# Fitting a nanobody to a bacterial S4 domain

A surface that mixes oily side chains with charged ones asks two things of a binder. It has to cover the hydrophobic groups with something of the right shape, and it has to accommodate the neighboring charges, which are costly to pull out of water. The site here, on a bacterial RNA-binding S4 domain-containing protein, posed that problem with valines and a phenylalanine set among lysines and glutamates.

Target sequence: MRDVEVVKVPVELYKILKFEGLVSSGAEAKAVIAEGQVKVNGEVEIQKRKKIIPNDIVEFGAEKLRIVLP

Starting nanobody (VHH, 118 residues): EVQLVESGGGLVQPGGSLRLSCAASGYSVSTNTVGWYRQAPGKGREFVAAINRNGDTLYADSVKGRFTISRDNSKNTVYLQMNSLRAEDTAVYYCAATRTPLSPPEYWGQGTQVTVSS

Numbering runs sequentially along each chain and follows no antibody scheme. All the structures and binding outcomes here were computed, and none was measured.

In the starting model, the binder's CDR3 loop lay across target E5, V6, V7, V11, F19 and P70, with binder R99 forming a salt bridge to target E20. CDR2 met target K8 and the helical residues K15, K18 and F19. From the framework, F47 rested on target V7 and K8, and D61 paired with that lysine. A script chose the replacements, applying each step to the best design so far, the current lead.

## Step 1: P104W

Putting P104W into the binder made predicted affinity fall sharply. Binder P104, in CDR3, had nestled against target E5, V7 and P70, and with tryptophan there the complex could not be modeled confidently. Proline is compact and restrains the backbone, so a large indole may have spoiled both the fit and the loop's shape.

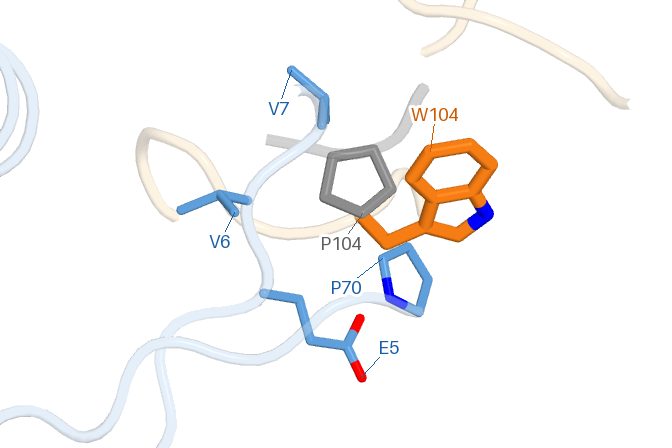
P104W beside target E5, V6, V7 and P70, with the old side chain gray, the new one orange and target residues blue. Each close-up shows one of several predicted models, with close polar atoms joined by dashes; some don't hold up in repeat predictions, and the text doesn't count them.

## Step 2: T100Q and P101W

Relative to the current lead, T100Q with P101W greatly weakened the predicted association. In CDR3, T100 had grazed target F19 and E20, while P101 sat against the F19 ring. No reliable pose emerged. Both new side chains are bigger, so crowding is plausible, though neither was tested alone.

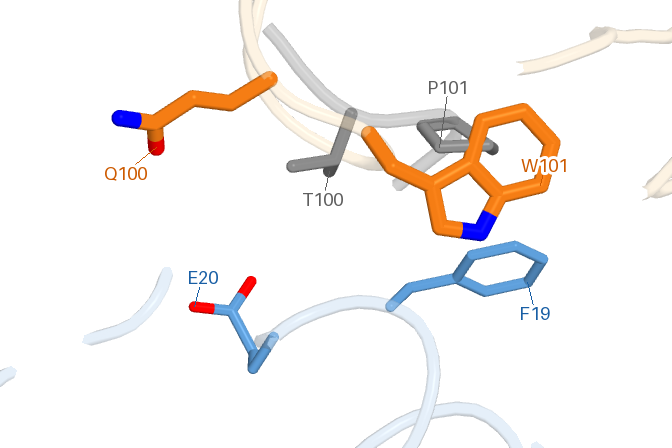
P101W and T100Q laid onto the earlier design's pose, near target F19 and E20.

## Step 3: L102F

Modeled next was L102F, and it appeared to impair binding severely. Binder L102 had reached among target V6, V11 and F19 while its backbone hydrogen-bonded to the backbone of V7. Phenylalanine left the placement uncertain. It is hydrophobic too, which suggests that the trouble lay in its broad, rigid ring.

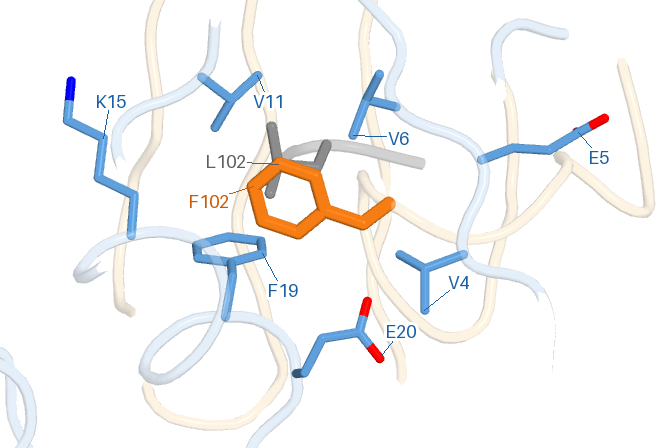
L102F among target V4, E5, V6, V11, K15, F19 and E20.

## Step 4: T33A and N52D

Predicted affinity following T33A and N52D turned out higher, and this variant became the current lead. CDR1 position 33 had no stable contact before or after. In CDR2, N52 had only brushed target F19, whereas D52 settled against it, and binder L102 additionally reached target I16. An acid may suit this lysine-rich surface, but the gain belongs to the pair.

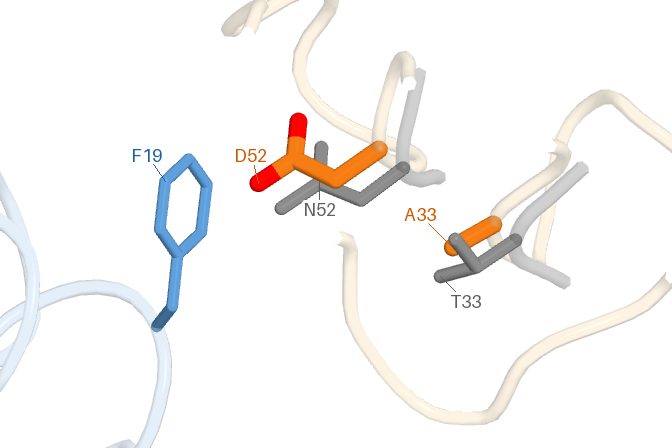
N52D and T33A, shown with target F19.

## Step 5: D56P, Y59S and L102E

Under D56P, Y59S and L102E, computed affinity moved steeply downward, with no trustworthy pose. In CDR2, D56 had lain against target F19 and formed a salt bridge with K18, and Y59 had skimmed K8. Proline removed the charge at 56, while glutamate brought one to the hydrophobic contact at 102. Either could have been costly.

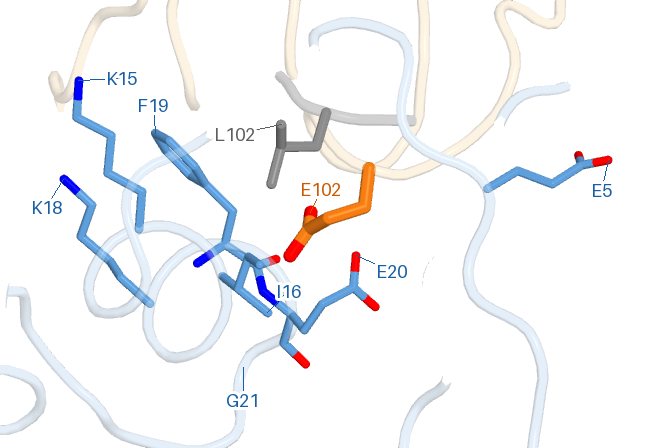
L102E laid onto the earlier design's pose, near target E5, K15, I16, K18, F19, E20 and G21.

## Step 6: L58R

With L58R in the binder, predicted affinity dropped a long way. This CDR2 leucine had leaned on target K8, and the arginine variant found no convincing position. A lysine's hydrocarbon stem makes a good partner for leucine, whereas arginine probably brought its positive charge too near the lysine's own.

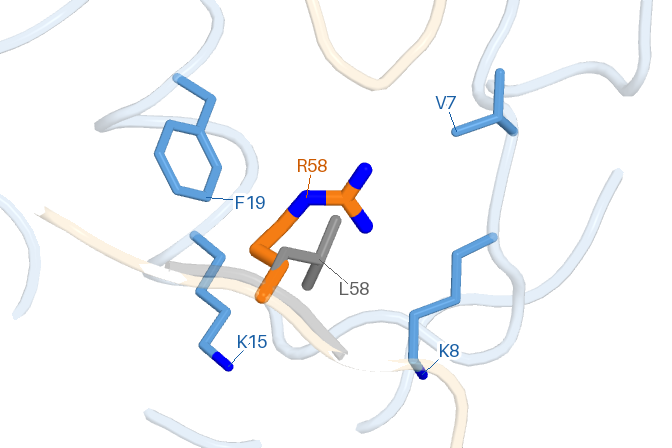
L58R laid onto the earlier design's pose, near target V7, K8, K15 and F19.

## Step 7: L102V and P104G

Compared with the current lead, L102V and P104G weakened the modeled association greatly and left the pose unresolved. Valine may have been too short to cover target V6, V11, I16 and F19 as leucine had. Glycine also gave up the ring that met target E5, V7 and P70, likely loosening CDR3.

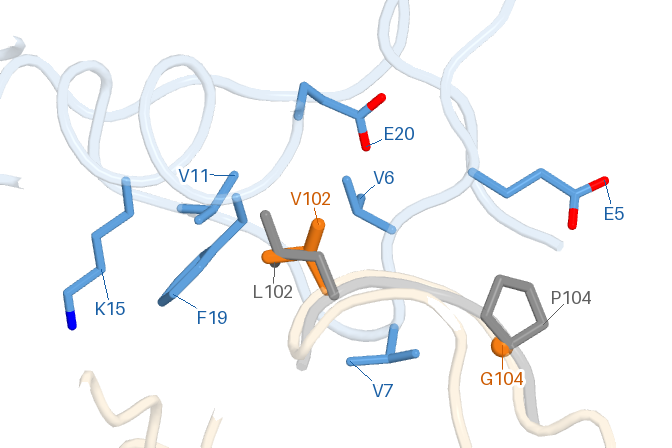
L102V and P104G with target E5, V6, V7, V11, K15, F19 and E20.

## Step 8: T98A, P101L and P105G

Here the model carried T98A, P101L and P105G, which appeared to harm binding badly. Of these CDR3 residues, only P101 had a lasting contact, with target F19. The variant could not be placed reliably. Removing two prolines may have made the loop more flexible and so more costly to order against the target.

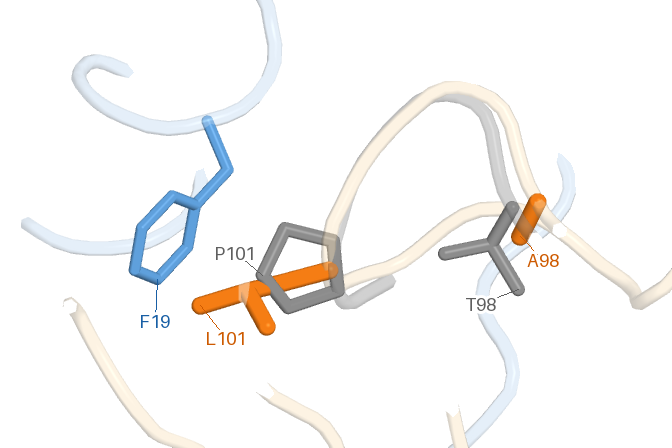
P101L and T98A, shown with target F19.

## Step 9: N54D

Affinity after N54D was predicted to be higher, making this the current lead. CDR2's N54 had made no consistent contact, but D54 lay against target K18 and formed a salt bridge with it. Binder D52 also paired with K18, and the T57 backbone hydrogen-bonded to target K15, although D56 lost its close packing on K18 while keeping the salt bridge. Asparagine and aspartate are nearly the same size, so charge is the likely explanation.

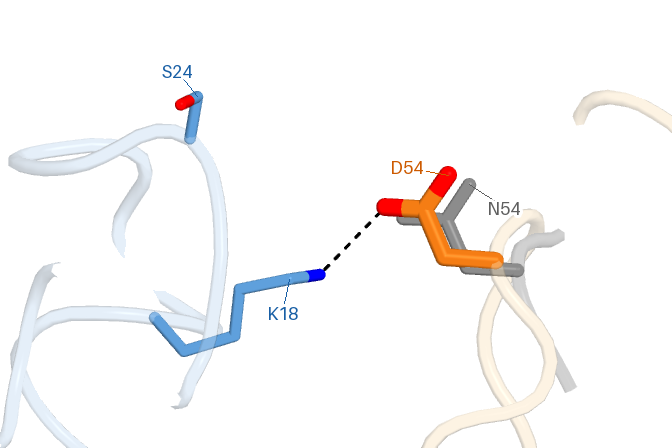
N54D beside target K18 and S24.

## Step 10: D56G, P101I and P104V

Under D56G, P101I and P104V, predicted affinity slid far down, and no dependable pose remained. Glycine removed an acid facing target K18, and the prolines that met target F19 and the E5, V7 and P70 patch were gone too. Isoleucine and valine are hydrophobic, but they cannot fix a backbone as proline does, which may have mattered.

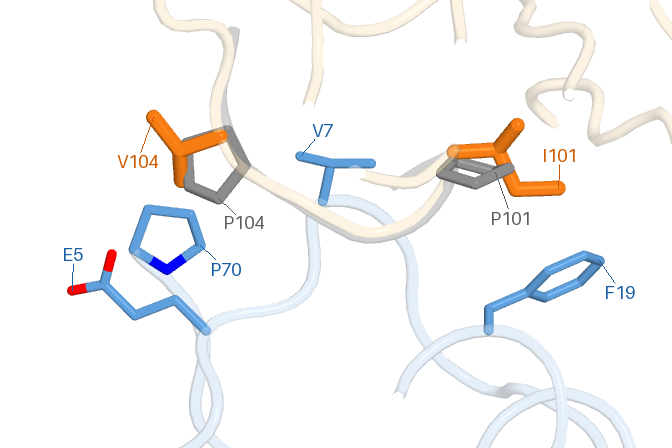
P104V and P101I with target E5, V7, F19 and P70.

## Step 11: L58R, R99G and P101I

When L58R, R99G and P101I went in, computed affinity fell heavily, and the binder's position became uncertain. Binder L58 had touched target K8 and F19, P101 had rested on F19, and R99 had only grazed E20. L58R had already been damaging alone, so this says little about the other two.

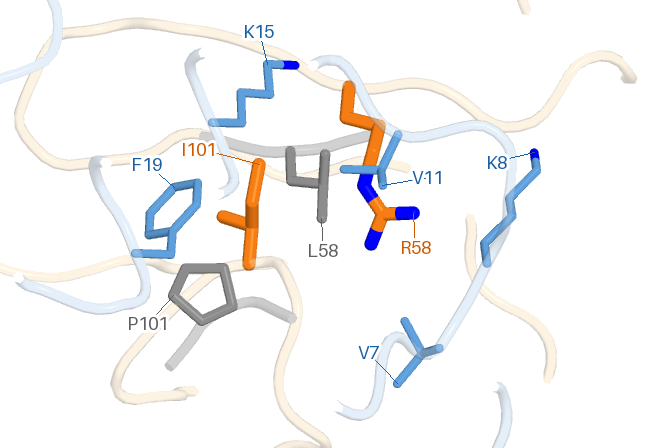
L58R and P101I with target V7, K8, V11, K15 and F19.

## Step 12: T98A and L102N

Against the current lead, T98A with L102N substantially weakened the predicted association. Position 98 stayed clear of the target. Binder N102 kept the backbone hydrogen bond to target V7 and still touched V6 and F19, but lost V11 and I16. The backbone bond apparently could not make up for a polar amide in hydrophobic surroundings.

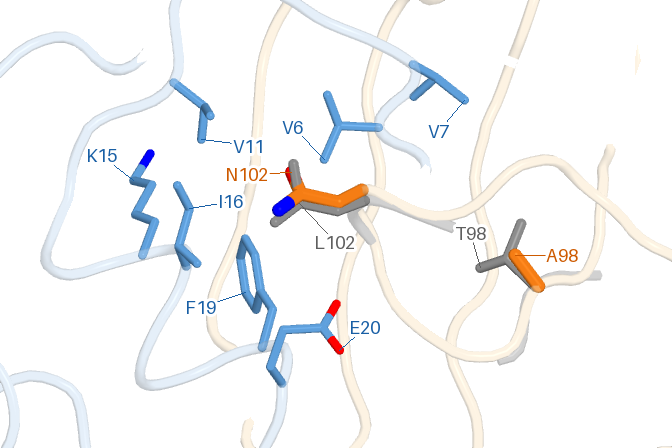
L102N and T98A with target V6, V7, V11, K15, I16, F19 and E20.

## Step 13: Y59D and R99F

Modeling Y59D with R99F appeared to impair binding. Binder D59 skimmed target K8 much as tyrosine had, gaining no salt bridge, while F99 lost the arginine's glancing contact with target E20. Giving up a positive charge near that glutamate may have hurt, but such faint contacts do not settle the cause.

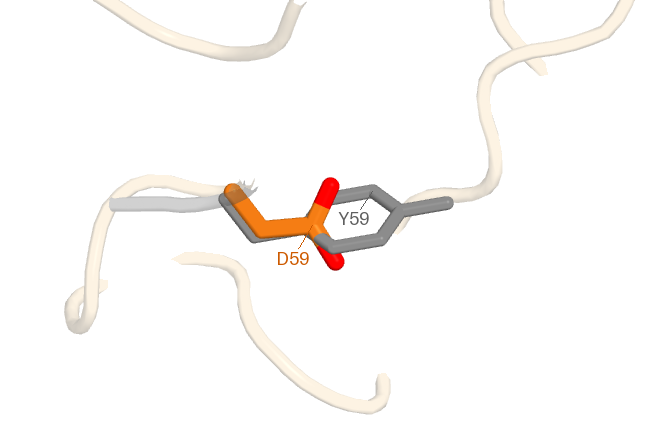
Y59D, with no target residue close enough to be drawn.

## Step 14: S28T, T98A and L102M

Predicted affinity following S28T, T98A and L102M came out higher, and all three passed into the current lead. Positions 28, in CDR1, and 98 made no persistent contact. Binder M102 kept target V6, I16, F19 and the V7 backbone bond, trading V11 for E20. Its flexible, unbranched chain may have fitted better, though it was not tested alone. Elsewhere, binder D56 regained its packing on target K18, D52 and D56 drew away from F19, and R99 came near the like-charged target R2.

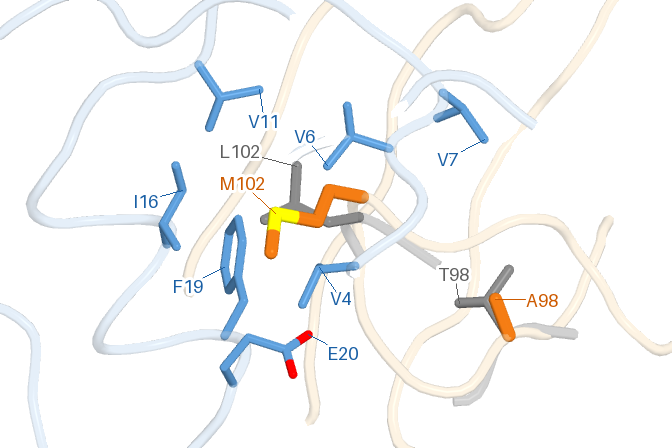
L102M and T98A with target V4, V6, V7, V11, I16, F19 and E20.

## Step 15: D56Y, T57I and L58F

Under D56Y, T57I and L58F, modeled affinity moved far downward. Binder Y56 lay against target K18, F19 and G26 and hydrogen-bonded to the G26 backbone, but the salt bridge was gone. I57 kept its backbone bond to target K15, and F58 held K8 while exchanging F19 for V11. The new contacts may have been worth less than the lost charge pairing.

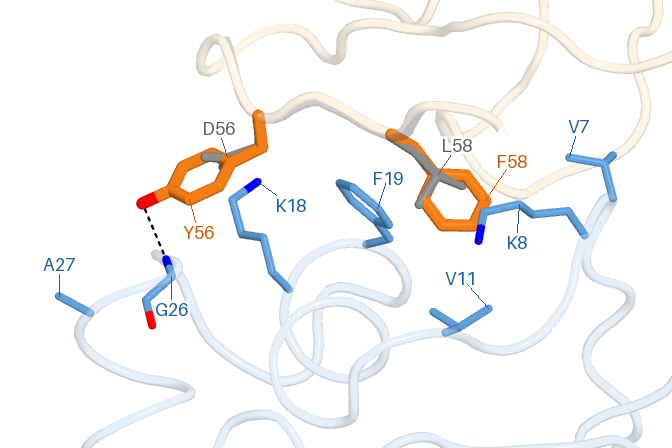
D56Y and L58F with target V7, K8, V11, K18, F19, G26 and A27.

## Step 16: D54F, P101L and P104V

Introducing D54F, P101L and P104V sent predicted affinity sharply lower, without a credible pose. Phenylalanine could not replace D54's salt bridge to target K18, and CDR3 again lost the prolines that met target F19, E5, V7 and P70. The damage could have come from either loop.

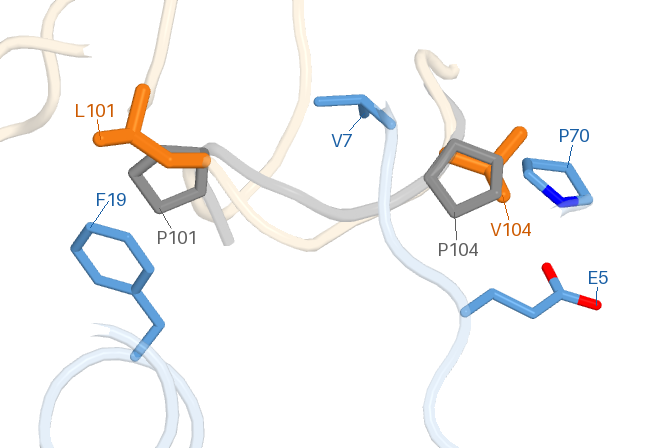
P104V and P101L with target E5, V7, F19 and P70.

## Step 17: D56E, P101I and M102F

Relative to the current lead, D56E, P101I and M102F greatly weakened the computed association, and the complex could not be placed with confidence. Glutamate preserved the charge facing target K18, at greater length. Phenylalanine at 102 had already been costly alone, and another residue touching target F19 changed with it, so E56 cannot be judged separately.

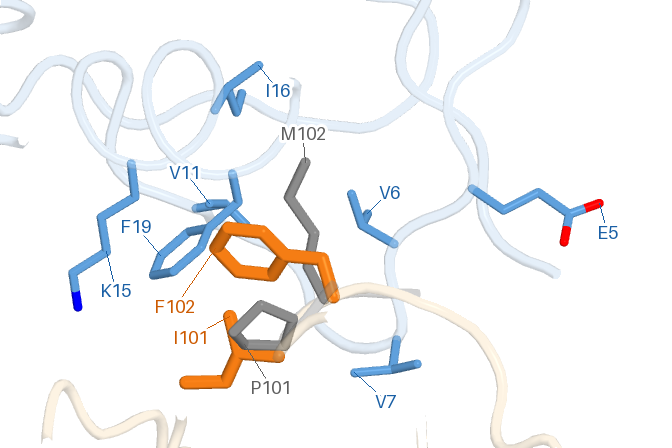
M102F and P101I with target E5, V6, V7, V11, K15, I16 and F19.

## Step 18: D56R

The replacement modeled here was D56R, and it appeared to impair binding severely. Binder R56 lay against target K18 and F19, but a salt bridge had given way to neighboring positive charges. Binder R99 moved away from target R2, yet any relief was evidently too small. This single replacement suggests that charge matters at 56, although arginine's bulk may also have contributed.

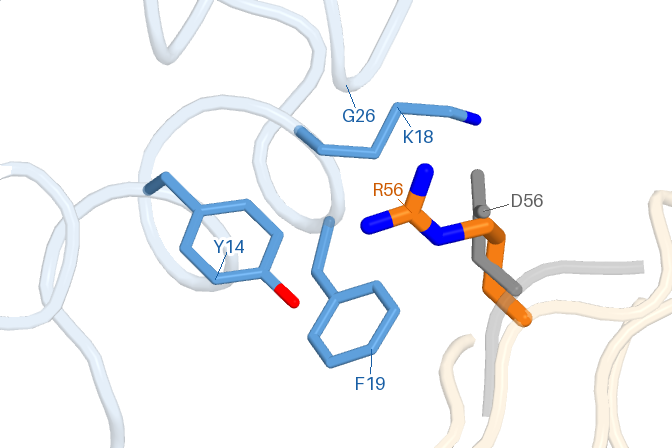
D56R with target Y14, K18, F19 and G26.

## Step 19: D54N, Y59L and S103G

Predicted affinity after D54N, Y59L and S103G turned out much lower. Back as asparagine, binder position 54 lost its hold on target K18. L59 still only grazed target K8, and G103 brushed E5 and V7 as serine had. Binder P104 also left target P70, and K64 approached the like-charged K8. The lost salt bridge fits step 9, though the other replacements may share the blame.

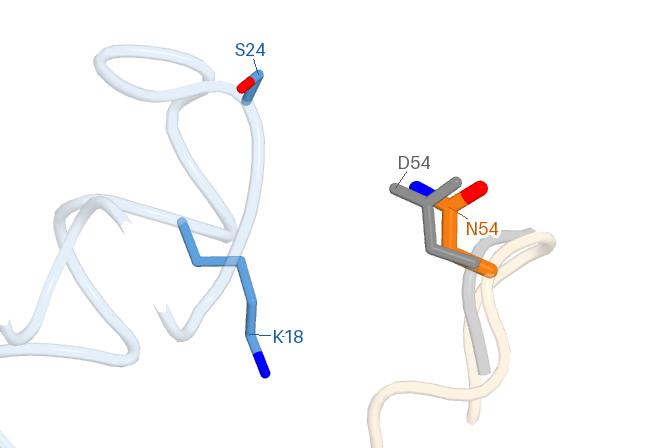
D54N beside target K18 and S24.

## The final design

The best design came from step 14 and carried S28T, T33A, N52D, N54D, T98A and L102M. Its interface was modeled with confidence, and it was predicted to bind far better than the start.

Final sequence: EVQLVESGGGLVQPGGSLRLSCAASGYTVSTNAVGWYRQAPGKGREFVAAIDRDGDTLYADSVKGRFTISRDNSKNTVYLQMNSLRAEDTAVYYCAAARTPMSPPEYWGQGTQVTVSS

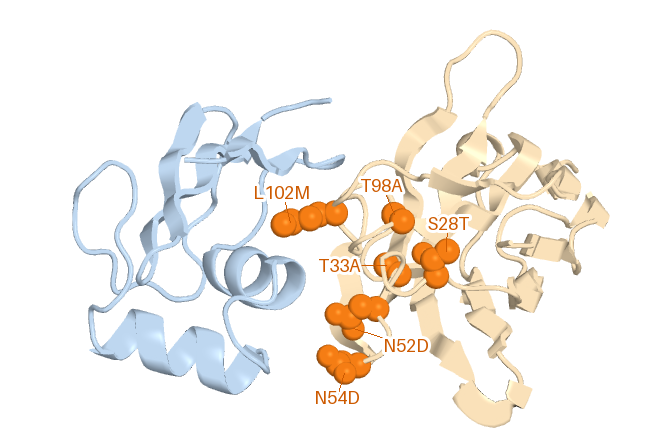
The whole final complex, with the target pale blue, the binder pale orange and side chains that differ from the start as orange spheres.

## What this target wants from a binder

The predictions favored acids around target K18. Binder D52, D54 and D56 all formed salt bridges with it, and the single replacements at 54 and 56 gave the clearest evidence. Nearby, the models favored leucine at 58 against target K8 and F19, with the T57 backbone bonded to target K15. Framework F47 and D61 completed the contacts around target V7 and K8, but were never varied.

In CDR3, the predictions favored a flexible hydrophobic side chain at 102, methionine or leucine, covering target V6, I16 and F19 while the backbone bonded to V7. They also favored keeping P101 beside T100 on target F19, and P104 on target E5, V7 and P70, although P101 was only ever changed with other residues. Binder R99 paired with target E20 in the final model, despite lying near R2.

The replacements most clearly disfavored by the predictions were arginine at 56 or 58, phenylalanine at 102 and tryptophan at 104. Short or polar residues at 102, and the loss of acids or prolines at the interface, also fared poorly in combinations. Overall, the models favored negative charge facing the target's K18 and a closely fitted, proline-braced loop over its hydrophobic patch.